# Refining a Helical Binder on a Lipocalin-like Barrel, One Swap at a Time

The chemical problem here is a mixed surface. Part of the site is greasy, lined with phenylalanine, isoleucine, leucine and methionine, and wants hydrophobic side chains pressed against it. Around that lie asparagines, lysines, an aspartate, a glutamate and a tyrosine, which reward well-matched polar partners and punish mismatched ones. A binder has to serve both at once.

The target is a lipocalin-like domain-containing protein from an unclassified Polaribacter. The binder is a small helical protein. Every structure and every verdict below is a computed estimate of interface quality; no experiment stands behind any of them.

Target sequence: MFFLFFISFNLNSQNINENLIGVWSFKSNLSKNHFILSKEDSLTIKNIGYQFLENKKLIVRHFVNTRICMMSDLRFKNYKKGSWKIENDILSITWLKNKNNIKEKWIIYNCSREELEIKIIDYQIKN

Starting binder sequence: GLERAFDDLIDGLGDDPPALAQVKYLHRRYRQLRPTPEQDARIRKSAAYVSSLLAAFREQDNSQIRQIYAVFIVKELRSLLIALGDAALAFDAD

Predicted structure:
Amino acid sequence: MFFLFFISFNLNSQNINENLIGVWSFKSNLSKNHFILSKEDSLTIKNIGYQFLENKKLIVRHFVNTRICMMSDLRFKNYKKGSWKIENDILSITWLKNKNNIKEKWIIYNCSREELEIKIIDYQIKN
Amino acid sequence: GLERAFDDLIDGLGDDPPALAQVKYLHRRYRQLRPTPEQDARIRKSAAYVSSLLAAFREQDNSQIRQIYAVFIVKELRSLLIALGDAALAFDAD
């Protein structure tokens, strides 16, 4: 019974905590709010990205609004005031984008060393 | 093809001025390229993917999740134009 073997591996939340450490960027979309992220070497990419640190801190690279409408590149900034917590397969994220407190919840379907499969199930912005 | 995808994006991204500005910029660059017939499959693949991303973008009530889809759209278009030979975009990708 091959499926029961995978269930046993999915209950190992300590491996998810270890593999999650590092830098991740959005790679592809599988369905509504369901994404694949890939591992990156550093948070210097031209993409939205998340760096999960061992001390439960989080750095989020996110898109910065600009007033240059016709010729601008998308600009990204690293927001260094964030935290994360995993309870079972639910990843809770809090971070600060300027004056906005952002809270996210993700279901983690798979987290290997190179691939992170998630669904965003909650996203709240509070000023 | 890709011209229709650009038209659809310009109509559909009106709520996201930075992504719309990028799509308009990339549209201008695309019109300066001369794709070969061998590149048609790559163009069709990107056009289909971008169209599906736009549909997902339009279904989102949450503006921050819409921004994720907008980044996917812009990144795919930039990657396509680099693959089609836009040297200036390839240099800036560094």
């Amino acid at each position: 019974m091959f499926f029961l073997f995978f269930i046993s591996f999915n209950l190992n939340s300590q491996n998810i905590n270890e593999n999650l450490i590092g830098v991740w960027s959005f790679k592809s979309n599988l369905s509504k709010n369901h994404f694949i992220l890939s591992k990156e070497d550093s948070l210097t990419i031209k993409n939205i990205g998340y760096q999960f640190l061992e001390n439960k801190k989080l750095i989020v690279r996110h898109f910065v609004n600009t007033r240059i409408c016709m010729m601008s590149d998308l600009r990204f900034k690293n927001y260094k005031k964030g935290s994360w917590k995993i309870e079972n397969d639910i990843l809770s994220i809090t971070w600060l984008k300027n004056k906005n407190n952002i809270k996210e919840k993700w279901i983690i379907y798979n987290c290997s060393r190179e691939e992170l499969e998630i669904k965003i199930i909650d996203y709240q912005i509070k000023n | 093809g890709l011209e229709r995808a650009f038209d659809d994006l310009i109509d559909g991204l009106g709520d996201d001025p930075p992504a719309l500005a990028q799509v308009k910029y990339l549209h201008r660059r695309y019109r300066q390229l001369r794709p070969t017939p061998e590149q048609d499959a790559r163009i069709r693949k990107s056009a289909a993917y971008v169209s599906s991303l736009l549909a997902a973008f339009r279904e989102q009530d949450n503006s921050q999740i819409r921004q994720i889809y907008a980044v996917f759209i812009v990144k795919e278009l930039r990657s396509l134009l680099i693959a089609l030979g836009d040297a200036a975009l390839a240099f800036d990708a560094d």

In the starting model, the binder's helix 4 does much of the work. Its Phe72 and Ile68 lie against the target's Phe26 and Phe35, while its Tyr69 hydrogen-bonds to the target's Asn29. Helix 2 and the loop before helix 4 add contacts at the edges.

Each variant is built on the best design so far, and its swaps are kept only if it is predicted to bind better. Try guessing from each heading before reading on.

## 1. D16M

The D16M variant should bind the target about as well as the best design so far, which stays unchanged. Asp16 sits in a loop, only grazing the target's Phe63, and Met16 finds no lasting partner. The binder shifts: Pro18 leaves the target's Phe63 and Gln22 leaves Asp73 and Leu74, while Ile65 gains Ile120. Perhaps these changes offset one another.

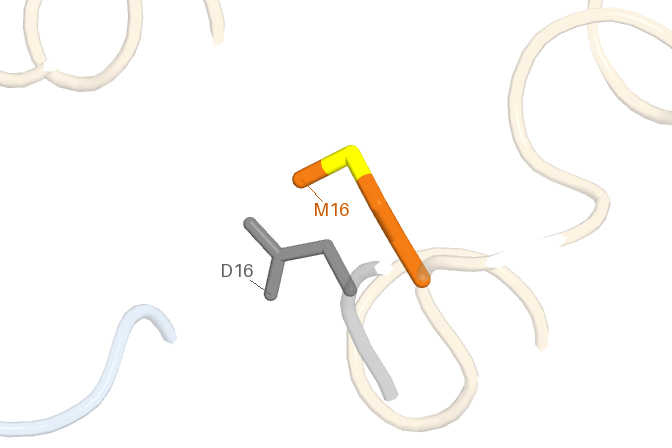
D16M, with the old binder laid onto the new pose (old side chain gray, new one orange, target blue); no target residue is close enough to be drawn. In every panel, a dashed line is a polar contact in that particular model; the discussion ignores those that don't recur across predictions.

## 2. R28E + L53A + Q64R + F72L

R28E + L53A + Q64R + F72L is predicted to be roughly neutral for binding, so none of it is carried forward. On helix 4, Leu72 keeps most of Phe72's packing, including the target's Phe26 and Phe35, but loses Asn29. Arg64 still packs on the target's Tyr123 and Ile125, though near the like-charged Lys97. Neither residue 28 nor residue 53, on helices 2 and 3, has a firm contact after the change. Leucine is still greasy, which may be why the site tolerates it.

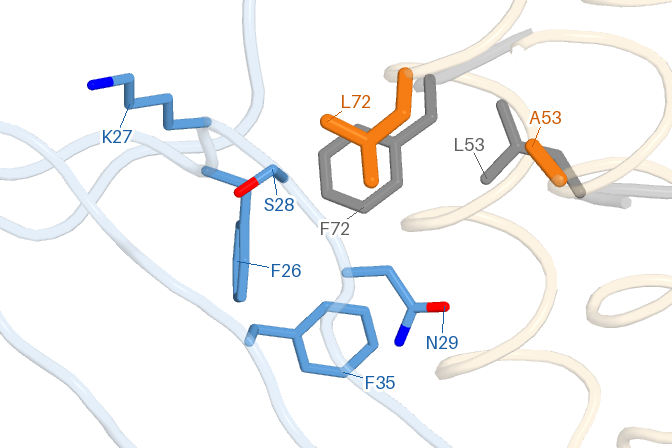
F72L and L53A beside the target's Phe26, Lys27, Ser28, Asn29 and Phe35.

## 3. I68L + F72M

Predicted affinity for the I68L + F72M variant stays about the same, and the best design so far stands. Both positions are on helix 4, over the greasy patch. Leu68 keeps Ile68's contacts with the target's Phe26, Phe35 and Ile48. Met72 holds Phe26, Ser28, Asn29 and Phe35, giving up only Lys27. These swaps trade one hydrophobic side chain for another, which likely explains the small effect.

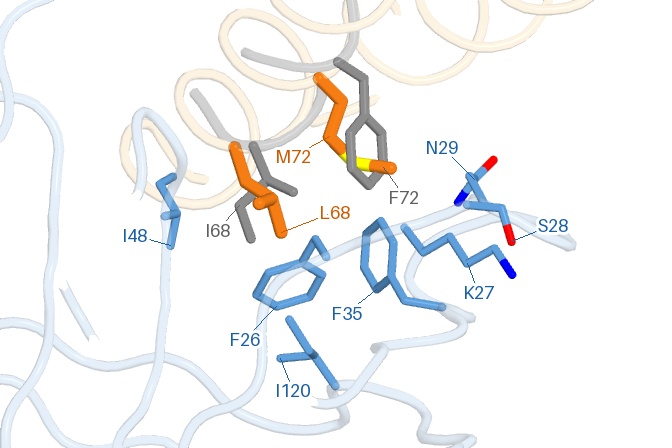
F72M and I68L beside the target's Phe26, Lys27, Ser28, Asn29, Phe35, Ile48 and Ile120.

## 4. Q64I + I68L + F72R + D92K

The Q64I + I68L + F72R + D92K variant should bind the target less tightly than the best design so far, and it is dropped. The model no longer settles on a trustworthy placement, so no new contacts can be read. What was at stake is clear: Gln64 packed on the target's Tyr123 and Ile125, Phe72 lay in the greasy patch, and Asp92 made a hydrogen bond to Lys46 through its backbone. F72R puts a charge where the neighbors include Phe26 and Phe35, a plausible source of trouble, but the four swaps cannot be separated.

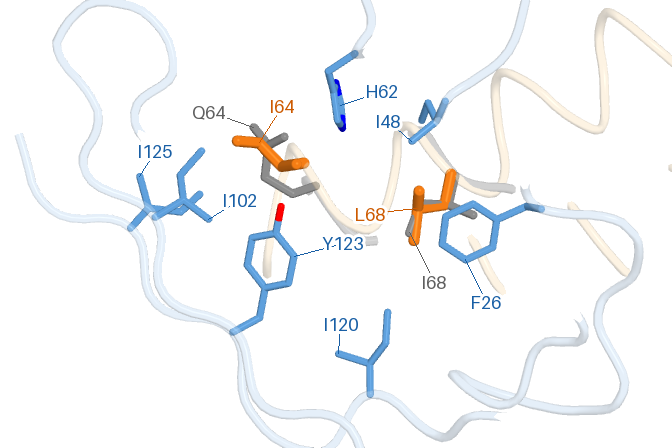
Q64I and I68L beside the target's Phe26, Ile48, His62, Ile102, Ile120, Tyr123 and Ile125.

## 5. R78V

R78V is predicted to be about neutral for binding, and the best design so far keeps its arginine. Arg78, on helix 4, formed a salt bridge with the target's Asp73; Val78 cannot, and touches nothing steadily. Pro18 also loses the target's Phe63, and Val71 loses Phe76. That so little changes suggests the salt bridge contributes little here, as can happen when a charged pair sits in water.

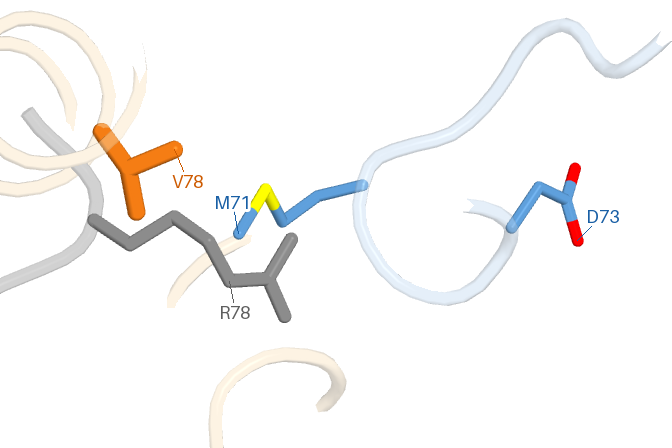
R78V beside the target's Met71 and Asp73.

## 6. I65V + Y69T + F72Y + R78K

Predicted affinity for the I65V + Y69T + F72Y + R78K variant goes down sharply, and it is set aside. All four swaps are on helix 4, and the model gives no reliable placement for the result. Before, Tyr69 hydrogen-bonded to the target's Asn29 and to the backbone of Asn33 while packing on Phe35. Threonine is much smaller and lacks the aromatic ring, so it probably cannot do all that. How much each swap costs remains unknown.

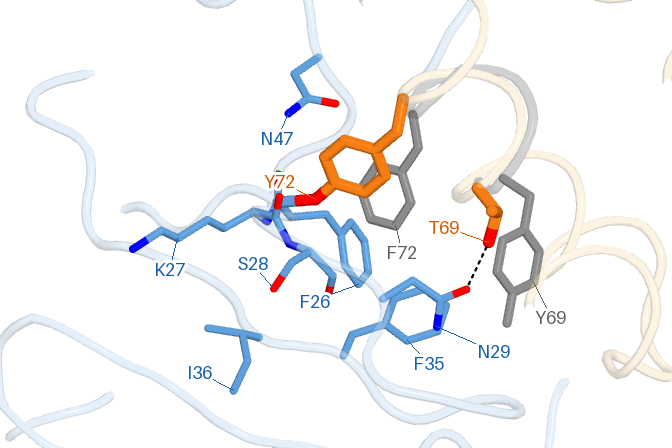
F72Y and Y69T beside the target's Phe26, Lys27, Ser28, Asn29, Phe35, Ile36 and Asn47.

## 7. A19R

The A19R variant should bind the target less tightly than the best design so far, which keeps its alanine. Ala19, on helix 2, has no steady partner on the target, so no contact is being replaced. With arginine there, the predicted placement becomes unreliable. Arginine is far larger than alanine, and bulk this close to the surface may simply get in the way.

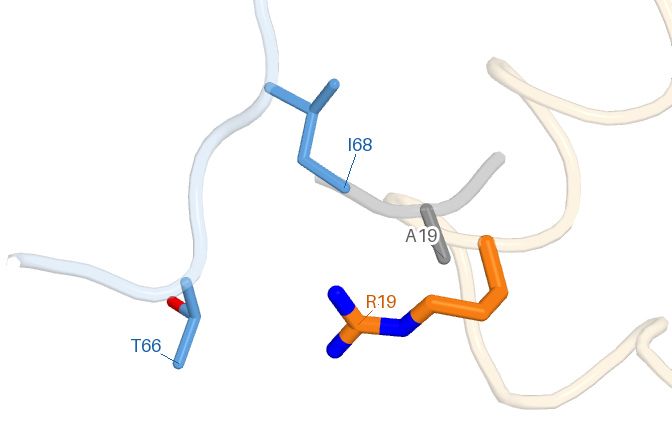
A19R beside the target's Thr66 and Ile68.

## 8. Q22A

Q22A is predicted to be favorable for binding, and the swap is carried forward in a new best design. Yet the contacts appear to argue the other way. Gln22, on helix 2, packed on the target's Asp73 and Leu74; Ala22 holds neither steadily. Elsewhere, Ile68 loses the target's Ile48 and Val71 loses Phe76. Nothing in the listed contacts explains the gain, a useful reminder that more contacts need not mean a better prediction.

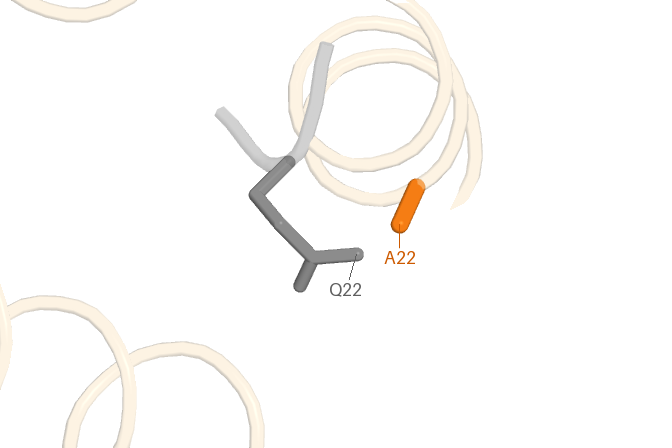
Q22A, with the old binder laid onto the new pose; no target residue is close enough to be drawn.

## 9. L54A + Y69W + V74A + L77V

Predicted affinity for the L54A + Y69W + V74A + L77V variant goes down sharply, and the best design so far remains. The placement is not dependable. Three of the swaps trim hydrophobic side chains: Val74 had packed on the target's Met70 and Leu74, while Leu54 and Leu77 only grazed Met70. The fourth replaces Tyr69, which bonded to the target's Asn29 and Asn33. Tryptophan keeps an aromatic ring but has no hydroxyl, so that polar role may be lost. The blame cannot be divided.

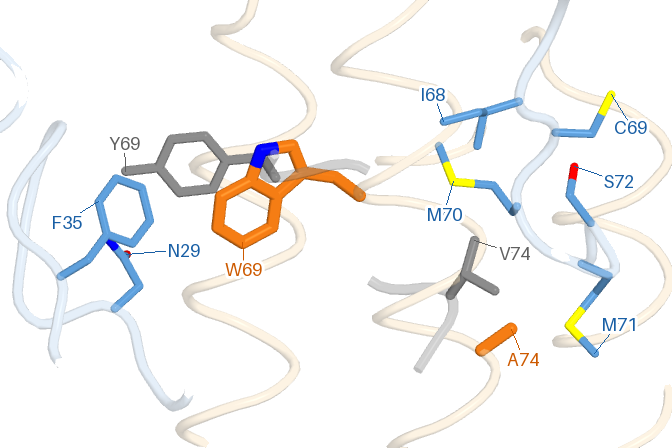
Y69W and V74A, with the variant laid onto the earlier design's pose, beside the target's Asn29, Phe35, Ile68, Cys69, Met70, Met71 and Ser72.

## 10. A70F + F72D

The A70F + F72D variant should bind the target far less tightly than the best design so far, and neither swap is kept. On helix 4, Phe72 packed on the target's Phe26, Lys27, Ser28 and Phe35; Asp72 loses them all and only brushes Asn47. Phe70 moves from Ala70's partner, the target's Ile68, to Phe63. The binder shifts, giving Asp16 a hydrogen bond to Asn65 and Val71 a contact with Phe76. A charged side chain is a poor match for a greasy patch, which probably outweighs these gains, though A70F may share the fault.

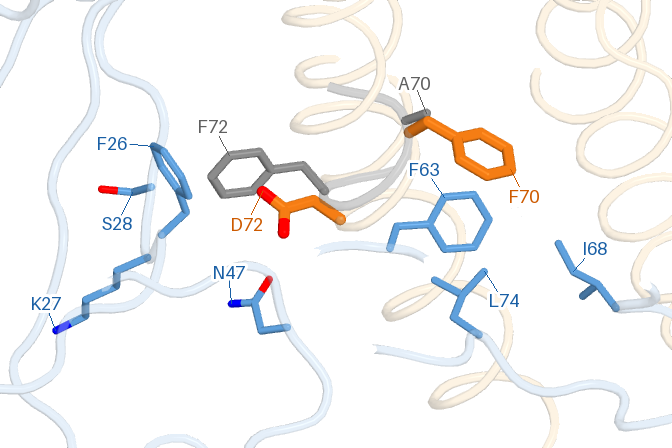
F72D and A70F beside the target's Phe26, Lys27, Ser28, Asn47, Phe63, Ile68 and Leu74.

## 11. L54V + N62L + Q64F + F72Y

L54V + N62L + Q64F + F72Y is predicted to be strongly unfavorable for binding, so the best design so far is unchanged. Again the model finds no placement worth reading. Asn62, in the loop before helix 4, had used its side chain to hydrogen-bond to the backbone of the target's Tyr123, and leucine cannot replace that bond. F72Y also adds a polar hydroxyl to a ring that sat among greasy neighbors. Either could hurt, but the combination hides which does.

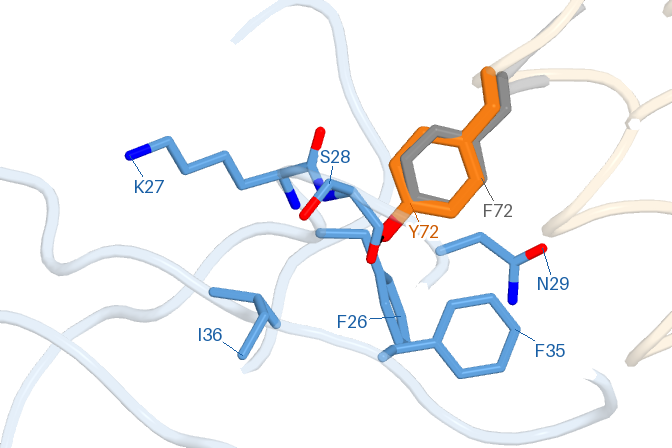
F72Y beside the target's Phe26, Lys27, Ser28, Asn29, Phe35 and Ile36.

## 12. Q64D

Predicted affinity for the Q64D variant goes down, and glutamine stays. This swap is alone, so the result belongs to it. Asp64, near the start of helix 4, gains a salt bridge with the target's Lys97 and a hydrogen bond to Tyr123, but loses its packing on Ile125. Ile65 also leaves the target's Asn33, while Pro18 picks up Asn65. Aspartate is shorter than glutamine and charged, so the new salt bridge may not repay what is lost around it.

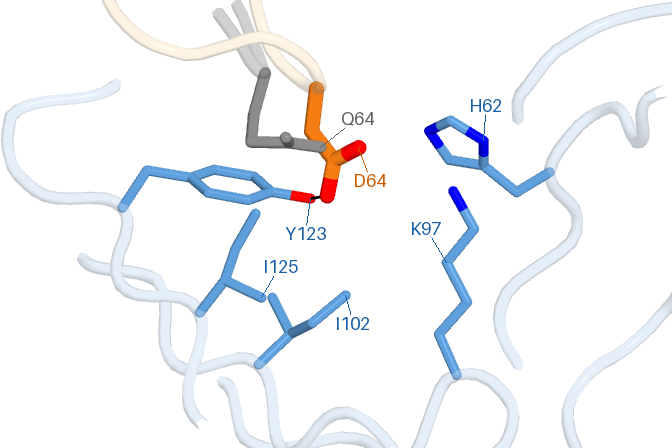
Q64D beside the target's His62, Lys97, Ile102, Tyr123 and Ile125.

## 13. D16Q + F72M

The D16Q + F72M variant should bind the target far more tightly than the best design so far, and both swaps are carried forward. Met72 stays in the greasy patch, packing on the target's Phe26, Ser28, Asn29 and Phe35, with Lys27 given up. Gln16, in its loop, only brushes Phe63. Elsewhere Pro18 gains the target's Asn65, Val71 gains Phe76 and Arg78 gains Lys46. Methionine is hydrophobic and flexible, which may help it settle there. Still, F72M was neutral alongside I68L, so the credit cannot be given to either swap here.

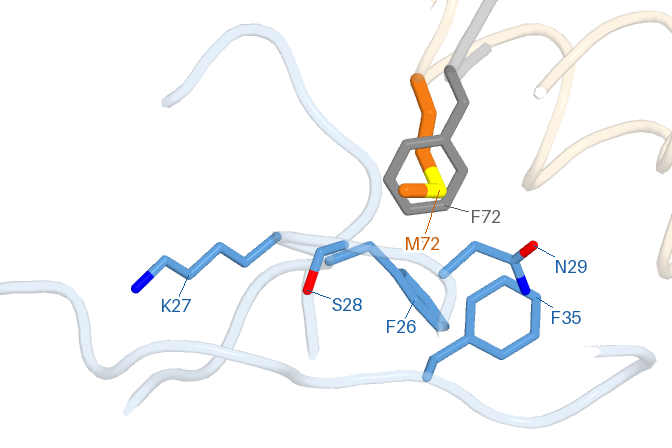
F72M beside the target's Phe26, Lys27, Ser28, Asn29 and Phe35.

## 14. R28F + Q67L + V71Q + D92F

R28F + Q67L + V71Q + D92F is predicted to be strongly unfavorable for binding, and all four swaps are discarded. Phe92 cannot keep Asp92's salt bridge with the target's Lys46, and Phe28 loses Arg28's contact with Met71. On helix 4, Gln71 keeps Ile48 and Phe63 but loses Asn47 and Phe76, while Leu67 drops His62 and adds Ile68. The binder shifts, and Pro18 comes away from Phe63 and Asn65. Several swaps reverse the polarity of their positions, a likely but undivided cause.

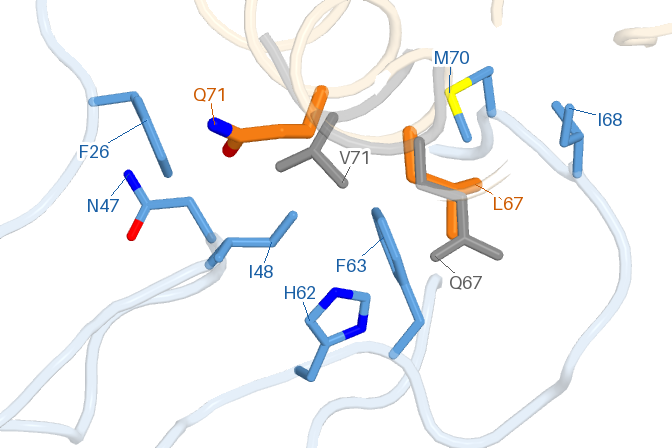
V71Q and Q67L beside the target's Phe26, Asn47, Ile48, His62, Phe63, Ile68 and Met70.

## 15. N62A + Q64H

Predicted affinity for the N62A + Q64H variant goes down sharply, and the best design so far holds. His64 looks busy: it hydrogen-bonds to the target's Tyr50, His62 and Glu104 and packs on His62, Trp95 and Tyr123. Ala62 packs on Tyr123 but loses Asn62's hydrogen bond to that residue's backbone. On helix 2, Ala22 loses its backbone bond with Ser72 and its packing on Asp73 and Leu74. The new polar contacts may not make up for this loosening.

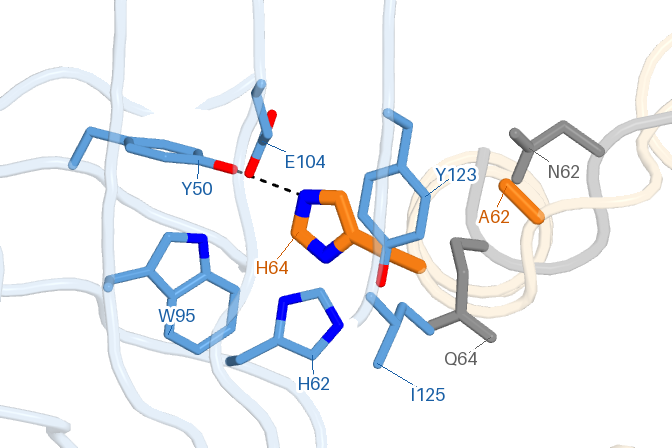
Q64H and N62A beside the target's Tyr50, His62, Trp95, Glu104, Tyr123 and Ile125.

## 16. P18A + Q64H

The P18A + Q64H variant should bind the target far less tightly than the best design so far, and it is not kept. Ala18, on helix 2, still packs on the target's Phe63 and Asn65, and its backbone now bonds to Asn65. His64 packs on His62, Trp95 and Tyr123. As in the previous variant, Ala22 loses Ser72, Asp73 and Leu74. Alanine is smaller and less rigid than proline, which may loosen this end of helix 2.

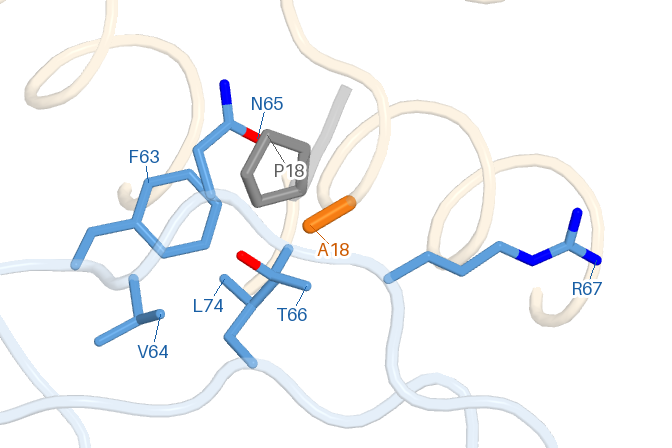
P18A beside the target's Phe63, Val64, Asn65, Thr66, Arg67 and Leu74.

## 17. Q64H

Q64H is predicted to be unfavorable for binding, and glutamine is retained. His64 packs on the same target residues as Gln64, Tyr123 and Ile125, so the contacts do not explain the drop. The single swap does clarify the previous two variants: histidine alone costs something, but adding N62A or P18A is predicted to cost more.

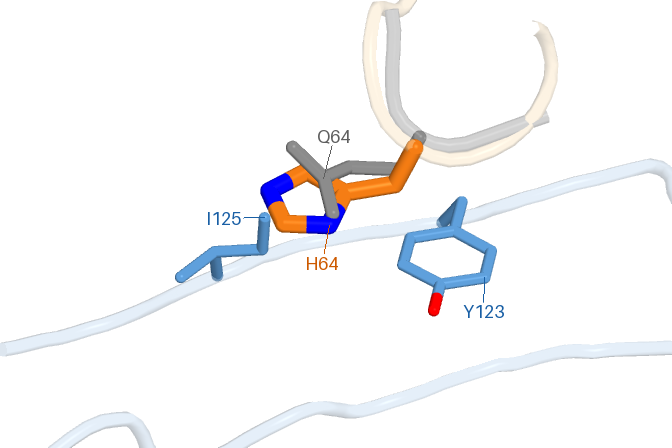
Q64H beside the target's Tyr123 and Ile125.

## 18. A22Q + A56N + N62A + Q64H

Predicted affinity for the A22Q + A56N + N62A + Q64H variant goes up, and all four swaps are carried forward. Gln22, the starting residue, returns: its side chain hydrogen-bonds to the backbone of the target's Ser72 and packs on Leu74. Asn56, on helix 3, hydrogen-bonds to Asn29 and packs on Lys32. Ala62 packs on Tyr123. His64 hydrogen-bonds to Glu104, packs on Trp95, Ile102 and Ile125, and bonds to His62 through its backbone. N62A + Q64H failed to help without the other two swaps, so the polar anchors at 22 and 56 may make the difference, together or singly.

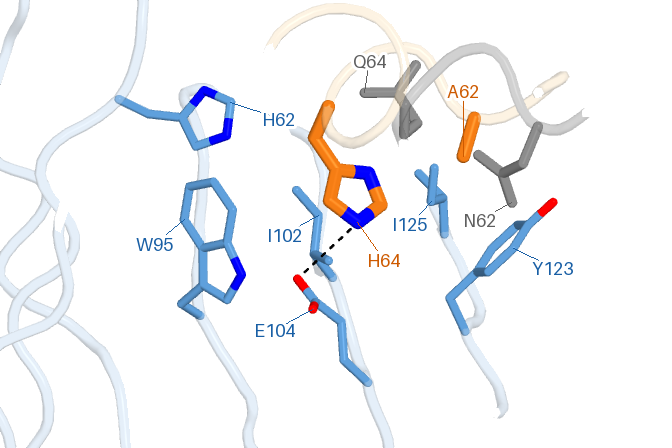
Q64H and N62A beside the target's His62, Trp95, Ile102, Glu104, Tyr123 and Ile125.

## 19. D61N + R78N

The D61N + R78N variant should bind the target far less tightly than the best design so far, so neither swap is kept. Asp61, in the loop before helix 4, hydrogen-bonded to the target's Tyr123; Asn61 has no steady contact. Arg78 had only grazed Asp73, and Asn78 does not reach it. Pro18 leaves Phe63 and Asn65 for Ile68, and Asp15 loses its backbone bond to Asn65. Since R78V was neutral in the starting design, losing Asp61's charge is the likelier culprit, though not a proven one.

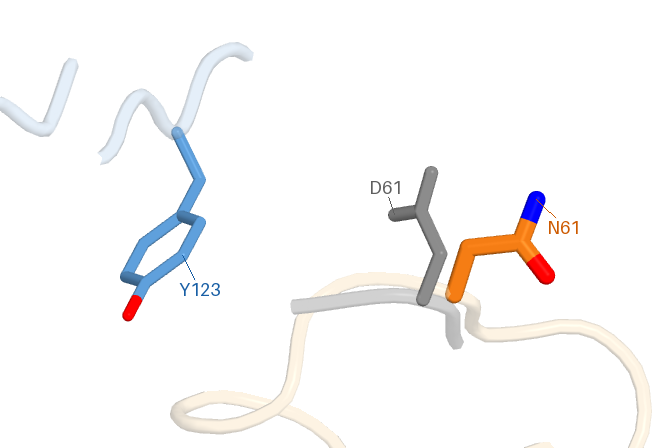
D61N beside the target's Tyr123.

## The overall best

The best design overall is the A22Q + A56N + N62A + Q64H variant. It differs from the start by D16Q, A56N, N62A, Q64H and F72M, and is predicted to bind far more tightly.

Final binder sequence: GLERAFDDLIDGLGDQPPALAQVKYLHRRYRQLRPTPEQDARIRKSAAYVSSLLANFREQDASHIRQIYAVMIVKELRSLLIALGDAALAFDAD

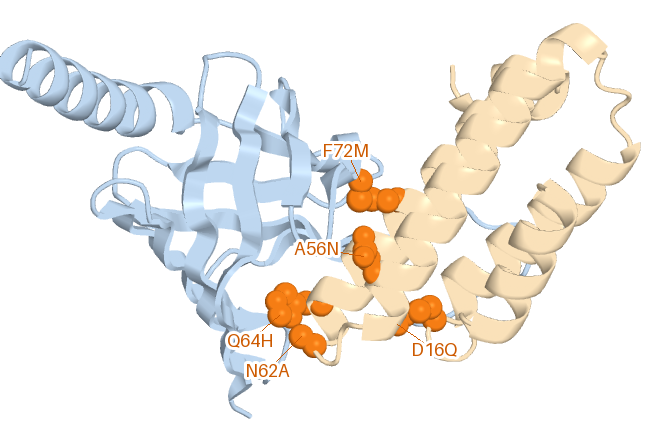
The whole final complex, target pale blue and binder pale orange, with the side chains that differ from the start as orange spheres.

## What this target wants from a binder

The predictions favor a greasy core on helix 4. Position 72, facing the target's Phe26 and Phe35, accepts phenylalanine, leucine or methionine; every variant with tyrosine, arginine or aspartate there fares worse, though always alongside other swaps. Position 68 wants isoleucine or perhaps leucine, and position 71 probably valine.

Around that core, keep the polar anchors. Tyr69 serves the target's Asn33 and Phe35, and both replacements appear in variants that fall sharply. Asp61 pairs with Tyr123, and Asn56 with Asn29. At position 22, glutamine and alanine each do well in different settings.

Position 64 depends on its surroundings. Aspartate or histidine alone is predicted to hurt, yet histidine belongs to the best design, where it meets Glu104 and Trp95. Judge it with its neighbors.

On helix 2, keep Pro18 against the target's Phe63 and Asn65, and keep position 19 small. The salt bridge from Arg78 to Asp73 looks dispensable, at least in the starting design.

Above all, avoid putting charge into the greasy patch, and do not judge a swap by its new contacts alone: a fresh salt bridge or hydrogen bond can still come with weaker predicted binding.